Antibody variants against a response regulatory domain-containing protein from Oxalobacteraceae

Target sequence: MAESTQILLVEPEPMLRRTVAMTARSLGLSQVHEAASIEAARRMLRARAFHGAVIAVDCVGRGGERRYDLSLVDELRAGGAANGTIPIAIMAEQATAELLHELRDRRISRVILKPFRAKVLLETIEQFGAAGKPRPGLPQRPA

Starting antibody Fv: VH: QVQLVQSGAEVKKPGASVKVSCKAFGYNFLRSYIHWVRQAPGQGLEWVGWIFGGRGTTNYAQKFQGRVTMTRDTSISTAYMELSRLRSDDTAVYYCARTDPSTGVMSIWGQGTMVTVSS VL: DIQMTQSPSSVSASVGDRVTIACRASESISSKLNWYQQRPGKAPQLLIYAASTLQSGVPSRFSGSGSGTDFTLTINSLQPEDFATYYCQQNYSYTRTFGGGTKLEIK

Backbone model:
Amino acid sequence: MAESTQILLVEPEPMLRRTVAMTARSLGLSQVHEAASIEAARRMLRARAFHGAVIAVDCVGRGGERRYDLSLVDELRAGGAANGTIPIAIMAEQATAELLHELRDRRISRVILKPFRAKVLLETIEQFGAAGKPRPGLPQRPA
Amino acid sequence: QVQLVQSGAEVKKPGASVKVSCKAFGYNFLRSYIHWVRQAPGQGLEWVGWIFGGRGTTNYAQKFQGRVTMTRDTSISTAYMELSRLRSDDTAVYYCARTDPSTGVMSIWGQGTMVTVSS
Amino acid sequence: DIQMTQSPSSVSASVGDRVTIACRASESISSKLNWYQQRPGKAPQLLIYAASTLQSGVPSRFSGSGSGTDFTLTINSLQPEDFATYYCQQNYSYTRTFGGGTKLEIK
């Protein structure tokens, strides 16, 4: 049988992580590897190759303000190796102009806004599975 | 300009340790890896390991496990490689090289540091 | 670890010649293969990454090809400054490995 699509999901919030993972598994075509932290994600990225990653980037700054943590994306891209070029979709609560500008040189395939739409997530996962094959250019919008 | 500048040549006795530094200029140290690659006289290139500038995570070649320690100091954009329990076959030029943050390829190299181990 | 085997270990050629250097990986590395040039007394310099992409500033007489396990570096119209040792290096594993090198001597 063909090997299923291997997806890394990084989302610290337990209920959202479970919901995203359940949604991603709903078509039976992908294996979703869940990481509750960046540290867990690093160990998983070192242990095996993935077809794509979905990475939540929202975090809280020192003053309690909303911030974005792109350090795992940077570590993955700069590390090279098998996972260095995989498609990455990020999850964020807002897509500010500043965030979108920072994402331009980090090779991000998709921005998925929270609360996510199942259709957007499933289309993103489908594209990870087709990464080694040309697909017609589908217009995609951030969620 | 983007460059890596390494510490000067070292002469050591067997059993000693050496610590080589690699100071980075002109790029974001936190977004790149520093690799260490050595070359014994008349020999090929041998990968020793890497350290990620941002979090300081490391990966070492199996041959050097237990003898090499890589660290960095982000306040001065400097990576270090320490090799302990030196022996004569550790005599080599030790290079640092940084990866391009988008490709992960060793694109910028330091000038090299000669480490000589002799009794 | 992924072993990288280069051949030949040395080659003599004349200015203007076309030279091809082979590199074989012990397992598939996709296209994650880099080529470096090292001139005597100097640090290595990146020539090609991702099997076939020329680094900025590298002359067009250099080209790379291959995927999976078998890769080649080709130098068209060899120049005197191309006297050097050439190394392949896999970029697939977090544990990098180099080929043994190919010394190019100009006749």
């Amino acid at each position: 049988m063909a090997e299923s699509t291997q997806i890394l999901l990084v989302e610290p919030e337990p209920m959202l992580r479970r919901t995203v993972a359940m949604t991603a598994r709903s078509l039976g075509l992908s294996q979703v590897h869940e990481a509750a932290s960046i540290e867990a994600a690093r160990r998983m990225l070192r242990a095996r190759a993935f077809h794509g990653a979905v990475i939540a980037v929202d975090c809280v700054g020192r003053g309690g303000e909303r911030r974005y943590d792109l350090s795992l994306v940077d570590e993955l891209r700069a590390g090279g190796a098998a996972n260095g070029t995989i498609p990455i979709a990020i999850m964020a609560e807002q897509a500010t102009a500043e965030l979108l500008h920072e994402l331009r040189d980090r090779r991000i395939s998709r921005v998925i806004l929270k609360p996510f739409r199942a259709k957007v997530l499933l289309e993103t996962i489908e594209q990870f599975g087709a990464a080694g094959k040309p697909r017609p250019g589908l217009p995609q919008r951030p969620a | 300009q983007v460059q890596l500048v390494q510490s000067g040549a070292e002469v050591k006795k067997p059993g000693a340790s050496v610590k080589v530094s690699c100071k980075a200029f002109g790029y974001n140290f936190l977004r790149s890896y520093i690799h260490w690659v050595r070359q014994a006289p008349g020999q090929g290139l041998e990968w020793v390991g890497w350290i990620f500038g941002g979090r300081g995570t490391t990966n070492y070649a199996q041959k050097f496990q237990g003898r090499v320690t890589m660290t960095r100091d982000t306040s001065i954009s400097t990576a270090y490689m320490e090799l302990s329990r030196l022996r004569s076959d550790d005599t080599a030029v030790y290079y640092c090289a940084r990866t391009d943050p988008s490709t992960g390829v060793m694109s910028i190299w330091g000038q090299g540091t000669m480490v000589t181990v002799s009794s | 670890d992924i072993q990288m085997t280069q051949s030949p270990s040395s080659v003599s050629a004349s200015v203007g010649d076309r030279v091809t250097i082979a590199c074989r990986a012990s397992e598939s590395i996709s296209s994650k293969l880099n080529w470096y040039q090292q001139r005597p007394g100097k640090a290595p310099q990146l020539l090609i990454y991702a099997a076939s992409t020329l680094q900025s500033g590298v002359p067009s007489r250099f080209s790379g090809s291959g995927s999976g396990t078998d890769f080649t570096l080709t130098i068209n119209s060899l120049q005197p400054e191309d006297f050097a040792t050439y190394y392949c290096q896999q970029n697939y594993s977090y544990t990098r490995t180099f080929g043994g090198g190919t010394k190019l001597e100009i006749k």

The site centres on target residues 74 to 82, where the acidic D74 and E75 lead into small alanines and glycines as a helix gives way to a loop. Target R42, R46, D105, R106 and R107 flank this stretch. The heavy chain initially meets its acidic end, and the light chain its loop end. Numbering is sequential along each chain. All structures and binding effects here are computed, not measured.

Each mutant is compared with the baseline, the best design so far, and its mutations carry forward only if it becomes the new baseline.

Heavy-chain R55E + P101Q is predicted to be severely damaging. R55, in CDR-H2, lies near target R42, so glutamate looks like a sensible way to turn repulsion into attraction. P101, in CDR-H3, makes a backbone hydrogen bond with target A78, and its ring may hold the loop in shape. The mutant cannot be placed reliably on the target, and either mutation could be responsible.

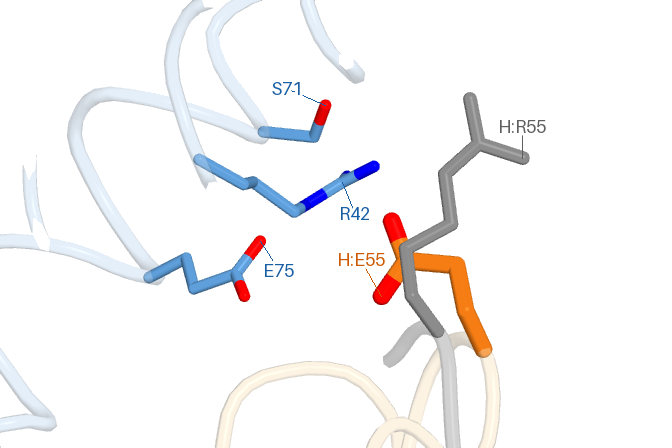
Heavy-chain R55E overlaid on the baseline pose near target R42, S71 and E75, with the old side chain gray, the new one orange and target residues blue. Here and below, any dashes link polar atoms that lie close in one sampled model; the text follows the consensus of the predictions, so the two can differ.

With heavy-chain R55S + D100S, computed binding goes up. Serine 55 removes the positive charge beside target R42 and only grazes R42 and E75. Heavy-chain position 100 remains at the fringe of target A78, while light-chain Y94 gains contact with target G79. Relief of repulsion is a plausible reason, although the mutations are not tested separately. This mutant becomes the baseline.

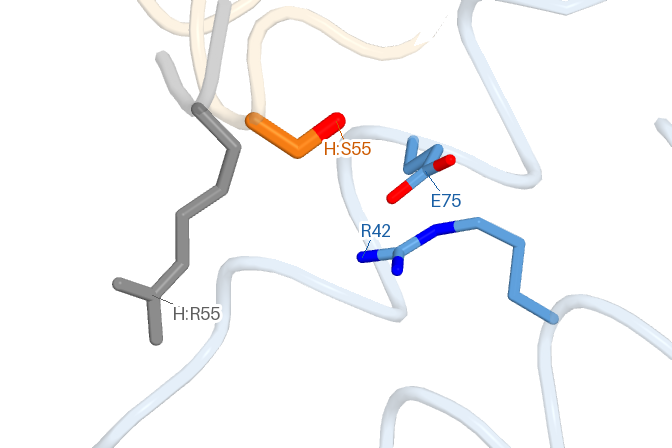
Heavy-chain R55S beside target R42 and E75.

Heavy-chain F52S + light-chain R96T makes the modelled interaction much weaker. The F52 ring in CDR-H2 rests against target D74 and E75, and R96 in CDR-L3 hydrogen bonds to the backbone of target G79. No dependable pose emerges. Serine probably cannot cover the same surface, and threonine may be too short to reach that backbone.

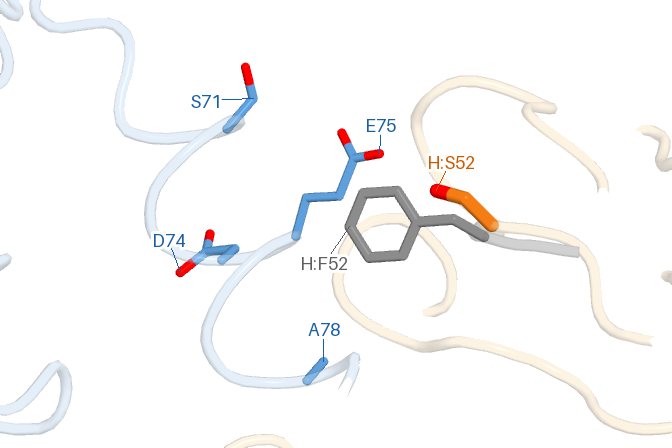
Heavy-chain F52S overlaid on the baseline pose, with target S71, D74, E75 and A78.

For heavy-chain F52E + light-chain K32I, computed binding goes down sharply. Glutamate would put a negative charge against target D74 and E75. In CDR-L1, K32 touches target A82 and hydrogen bonds to the backbone of A81, a bond the isoleucine side chain cannot make. These are inferences from the baseline, since the mutant's placement is uncertain.

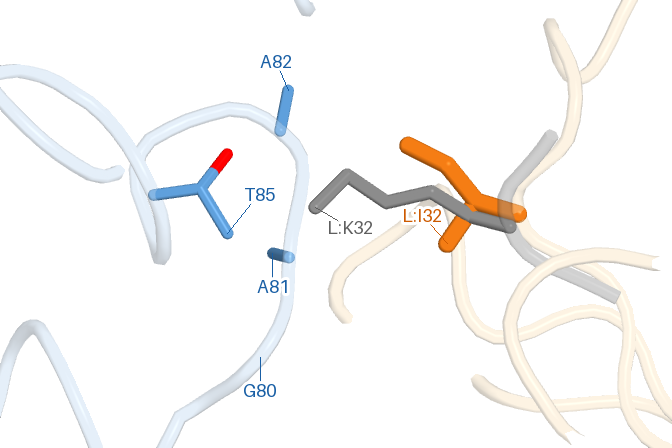
Light-chain K32I overlaid on the baseline pose, with target G80, A81, A82 and T85.

Light-chain K32N + Y94I is predicted to be damaging. The shorter N32 gives up target A81 and A82 and merely brushes G80. In CDR-L3, Y94 spans target R46, G79 and A81, whereas isoleucine retains only R46. Heavy-chain T57 gains a hydrogen bond to target R42, but heavy-chain R31 and W50 lose their packing against target R106 and R46, respectively. The smaller side chains seem to cover the site less well.

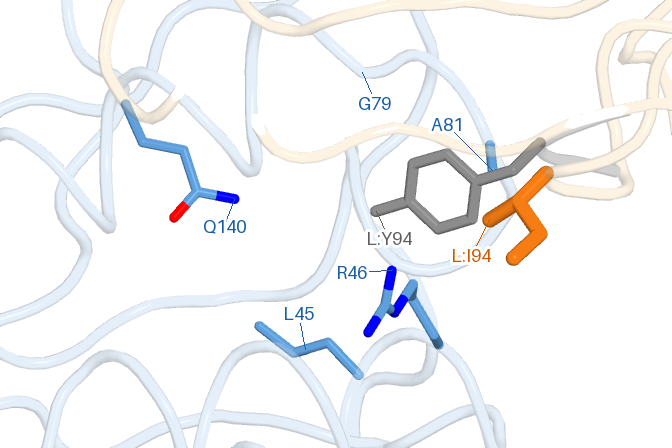
Light-chain Y94I with target L45, R46, G79 and A81.

The modelled interaction gets far weaker with heavy-chain G104D + light-chain Y94F. G104 in CDR-H3 skims target residues 77 to 80, where there may be little room for a charged side chain. Phenylalanine keeps the ring that Y94 lays against target R46, G79 and A81 but lacks its hydroxyl. With no trustworthy pose, the cause remains open.

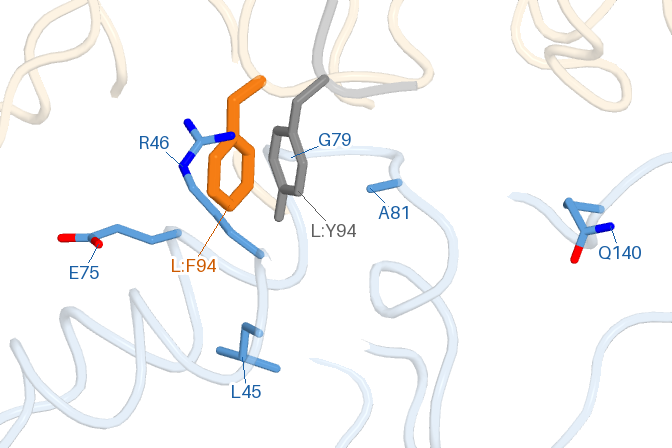
Light-chain Y94F with target L45, R46, E75, G79 and A81.

Heavy-chain S32L + Y33A, in CDR-H1, is predicted to be advantageous. Y33 contacts target E75, A78 and G79 and hydrogen bonds to the E75 backbone; alanine keeps only A78. Its neighbours take over: heavy-chain W50 now meets target G79, heavy-chain F52 reaches target A78, and heavy-chain S55 hydrogen bonds to target E75. In exchange, W50 leaves target R46, and the bonds from heavy-chain P101 to target A78 and light-chain K32 to target A81 disappear. Heavy-chain position 32 stays peripheral. Removing the ring may let CDR-H2 settle against the helix, though leucine could also contribute. This is the new baseline.

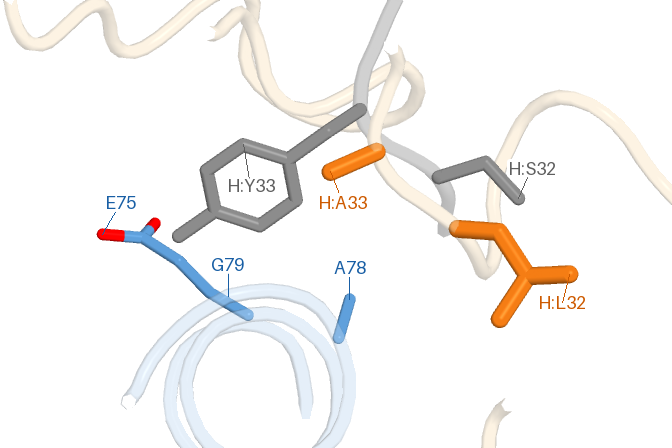
Heavy-chain S32L + Y33A with target E75, A78 and G79.

With heavy-chain R31H + light-chain Y94L, computed binding goes down steeply. In the baseline, R31 forms a salt bridge with target D74 and lies against R106, while Y94 covers target L45, R46 and G80. The mutant is modelled on a different surface, with H31 against target M22 and L94 among target L29, L122, E123 and E126. Changing both residues apparently leaves too little to hold the original pose.

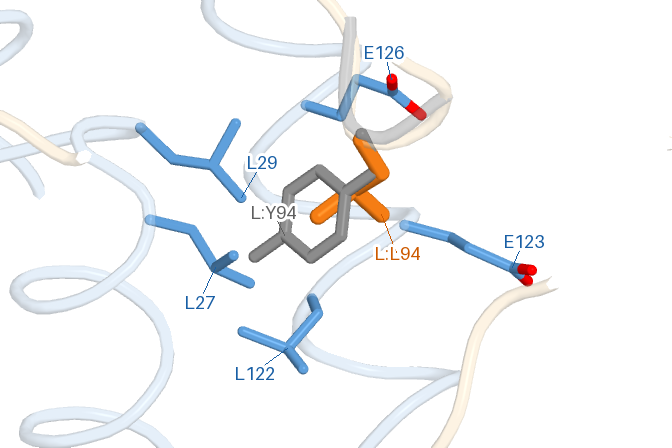
Light-chain Y94L with the old binder overlaid on the new pose, near target L29, L122, E123 and E126.

Heavy-chain R31I + F52R leaves the modelled interaction much weaker. Isoleucine cannot keep the salt bridge to target D74. Arginine at 52 might seem suited to target D74 and E75, but it replaces a flat, nonpolar ring that fits against both and against A78. No convincing complex is predicted, so there is no sign that the added charge compensates.

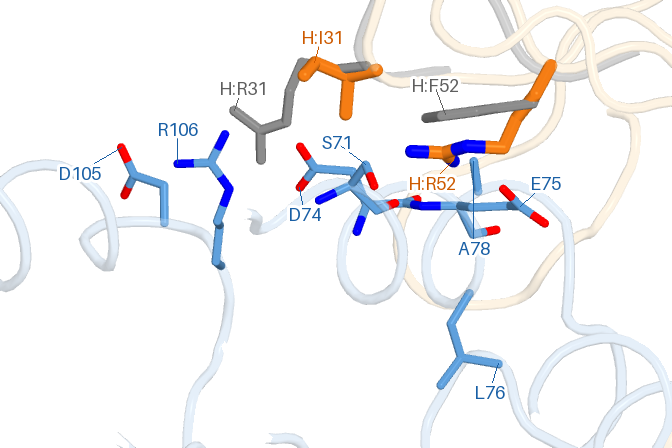
Heavy-chain R31I + F52R overlaid on the baseline pose, with target D74, E75, A78, D105 and R106.

Computed binding goes down with heavy-chain A33Y + W50T. Tyrosine recovers its earlier contacts with target E75, A78 and G79, but threonine has no lasting contact where tryptophan touched G79. The light chain gains hydrogen bonds to the target G80 backbone, while heavy-chain R31 loses packing against target D74 and R106, and heavy-chain N59 loses its bond to target R46. A small residue at 33 with a large ring at 50 appears to fit better than the reverse.

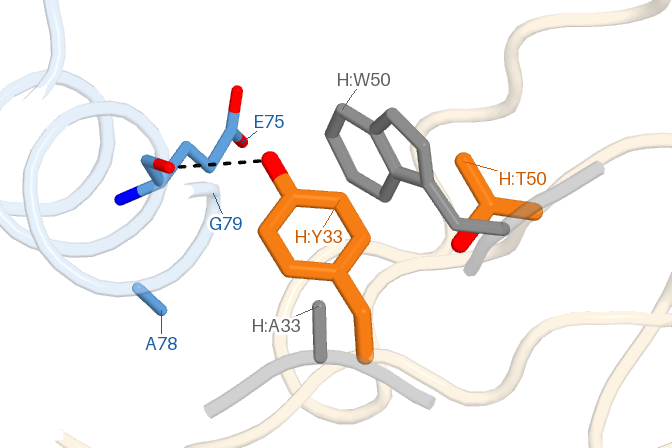
Heavy-chain A33Y + W50T with target E75, A78 and G79.

Light-chain N91Q + Y94L is predicted to be highly damaging. N91 bonds to target A82 backbone to backbone, so a longer side chain could disturb that bond indirectly by shifting CDR-L3. Leucine may also fail to match the spread of tyrosine across target L45, R46 and G80. The predicted placement is too uncertain to show the new contacts.

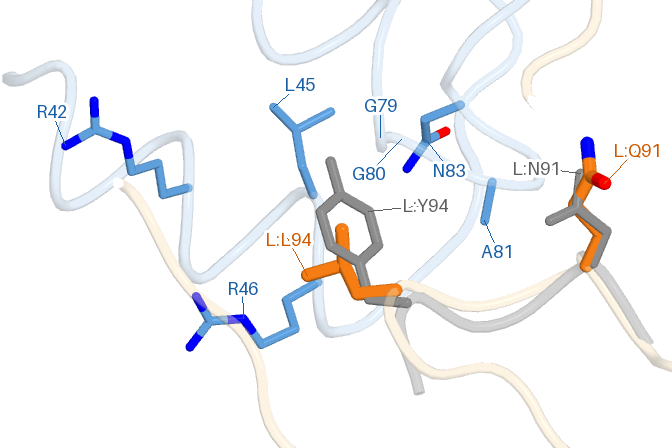
Light-chain N91Q + Y94L overlaid on the baseline pose, with target L45, R46, G80 and A81.

For heavy-chain L32Y + S102D, the modelled interaction gets far weaker. S102 in CDR-H3 scarcely reaches target R107, whereas aspartate forms a salt bridge with it, and position 32 still only grazes target A78. Across the interface, light-chain N91 loses its backbone bond with target A82, and light-chain Y94 shifts from target G80 to A81. These changes do not readily explain so large a drop, but they show that a new salt bridge is no guarantee of a better design.

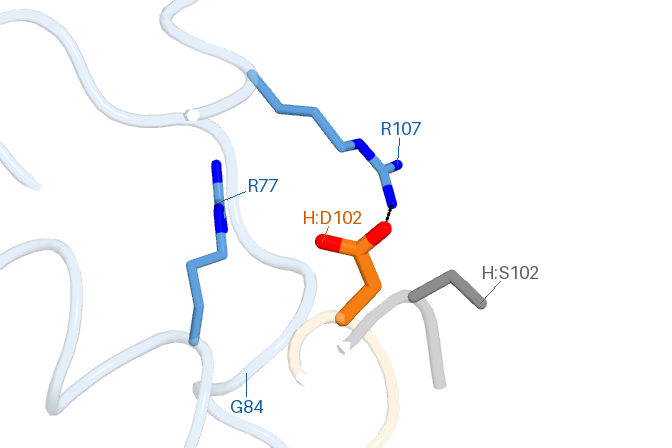
Heavy-chain S102D with target R77, G84 and R107.

Heavy-chain L32V + T58R makes the modelled interaction stronger. Valine, like leucine, sits at the edge of target A78. T58 in CDR-H2 brushes target R46, while arginine finds no consistent partner, and heavy-chain T57 stops packing against target R42. The contacts do not explain the gain; an effect on loop shape is possible. Both mutations enter the baseline.

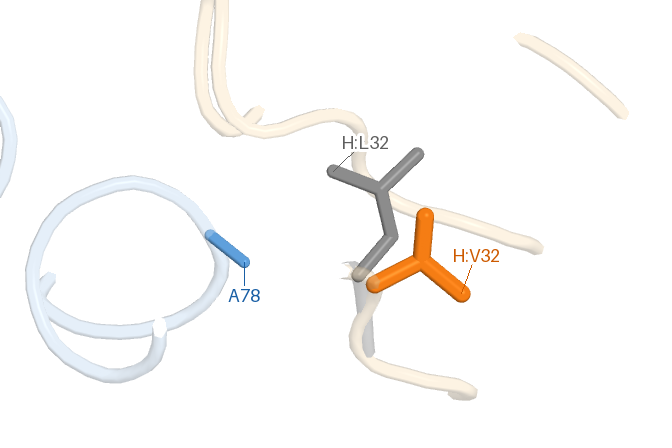
Heavy-chain L32V beside target A78.

With heavy-chain R31L + light-chain R96S, computed binding goes down greatly. In this baseline R31 forms salt bridges with target D74 and D105, and R96 bonds to the target G79 backbone while resting on A81. Leucine lacks the charge and serine the reach, which may be why the mutant has no well-defined pose.

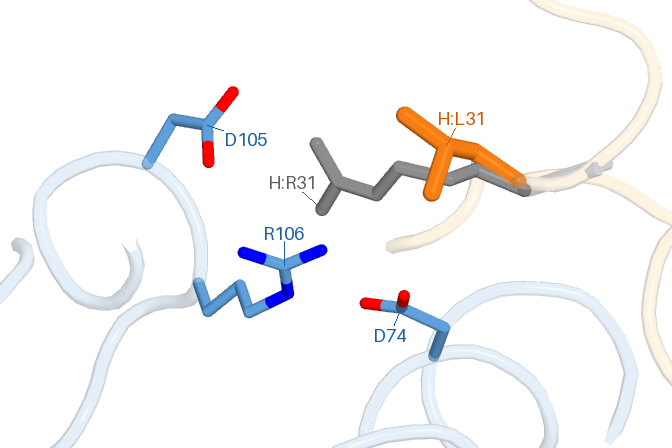
Heavy-chain R31L overlaid on the baseline pose, with target D74, D105 and R106.

Heavy-chain R31N + light-chain R96Q is also predicted to be severely damaging. Amides can donate hydrogen bonds, but they are neutral and shorter than the arginines that reach target D74, D105 and G79. The pose is again unreliable, suggesting that polarity alone is insufficient at one or both positions.

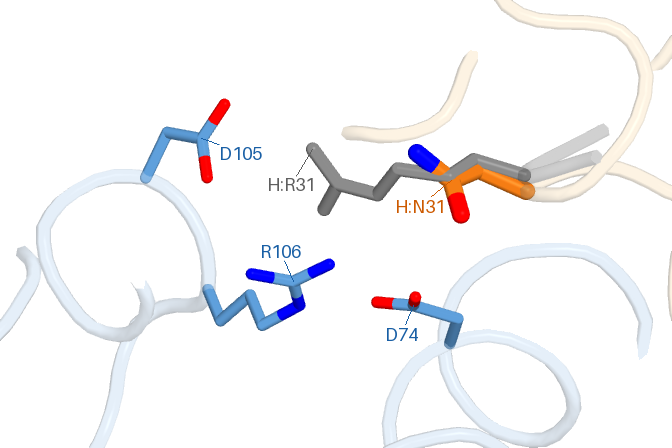
Heavy-chain R31N overlaid on the baseline pose, with target D74, D105 and R106.

The modelled interaction gets much weaker with heavy-chain T57D + light-chain N91Q. T57 hydrogen bonds to both target R42 and E75. Aspartate forms salt bridges with target R42 and R46 but brings its charge close to E75. Q91 trades the backbone bond with target A82 for one to G80. Heavy-chain P101 also loses its bond to target R107, and light-chain Y94 and R96 lose contact with target L45 and A81, respectively, although Y94 picks up A81. A neutral hydroxyl may suit this spot between opposite charges better, but N91Q, present in another poor mutant, could equally be responsible.

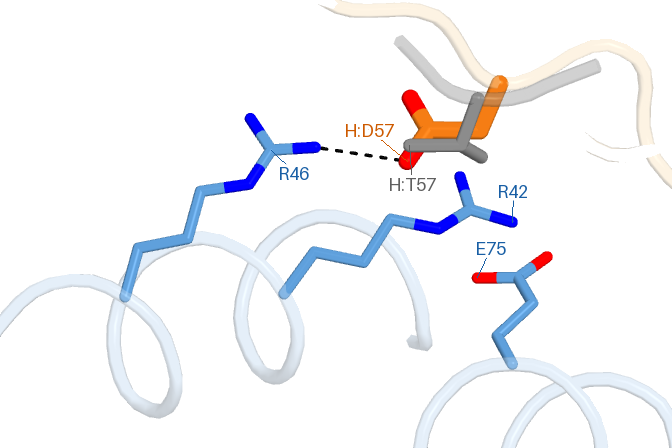
Heavy-chain T57D with target R42, R46 and E75.

The best design overall carries heavy-chain S32V + Y33A + R55S + T58R + D100S, with the light chain unchanged. Its interface is confidently predicted, and its modelled interaction is far stronger than that of the start.

Final antibody Fv: VH: QVQLVQSGAEVKKPGASVKVSCKAFGYNFLRVAIHWVRQAPGQGLEWVGWIFGGSGTRNYAQKFQGRVTMTRDTSISTAYMELSRLRSDDTAVYYCARTSPSTGVMSIWGQGTMVTVSS VL: DIQMTQSPSSVSASVGDRVTIACRASESISSKLNWYQQRPGKAPQLLIYAASTLQSGVPSRFSGSGSGTDFTLTINSLQPEDFATYYCQQNYSYTRTFGGGTKLEIK

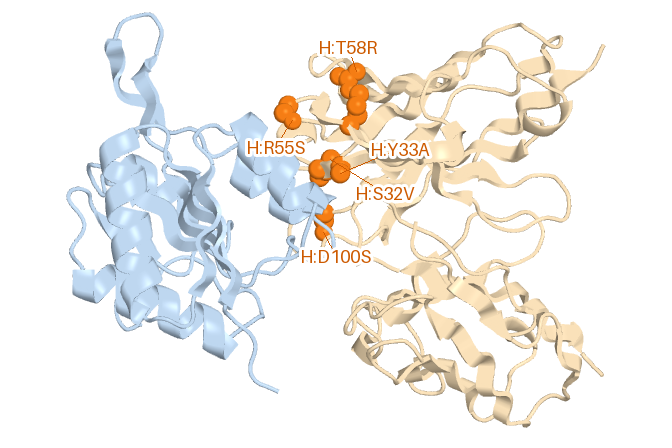
The whole final complex, with the target pale blue, the binder pale orange and side chains that differ from the start as orange spheres.

What this target wants must be inferred from paired mutations. At the acidic end of the site, the predictions favor arginine at heavy-chain 31 for target D74 and D105, and phenylalanine at heavy-chain 52 across target D74, E75 and A78. Over target A78 and G79, they favor a small residue at heavy-chain 33 beside tryptophan at 50. Near the opposite charges of target R42 and E75, they favor small, neutral hydrogen bonders at heavy-chain 55 and 57.

In the light chain, the predictions favor tyrosine at 94 against target L45, R46 and G80, long basic side chains at 32 and 96 reaching target T85 and the G79 backbone, and a backbone at 91 and 92 positioned to bond with target A82. They disfavor mutants that replace these arginines or aromatic rings. Every mutant that introduces an acidic residue also fares far worse, even when a salt bridge forms, so the predictions argue against adding negative charge merely because a target arginine is close.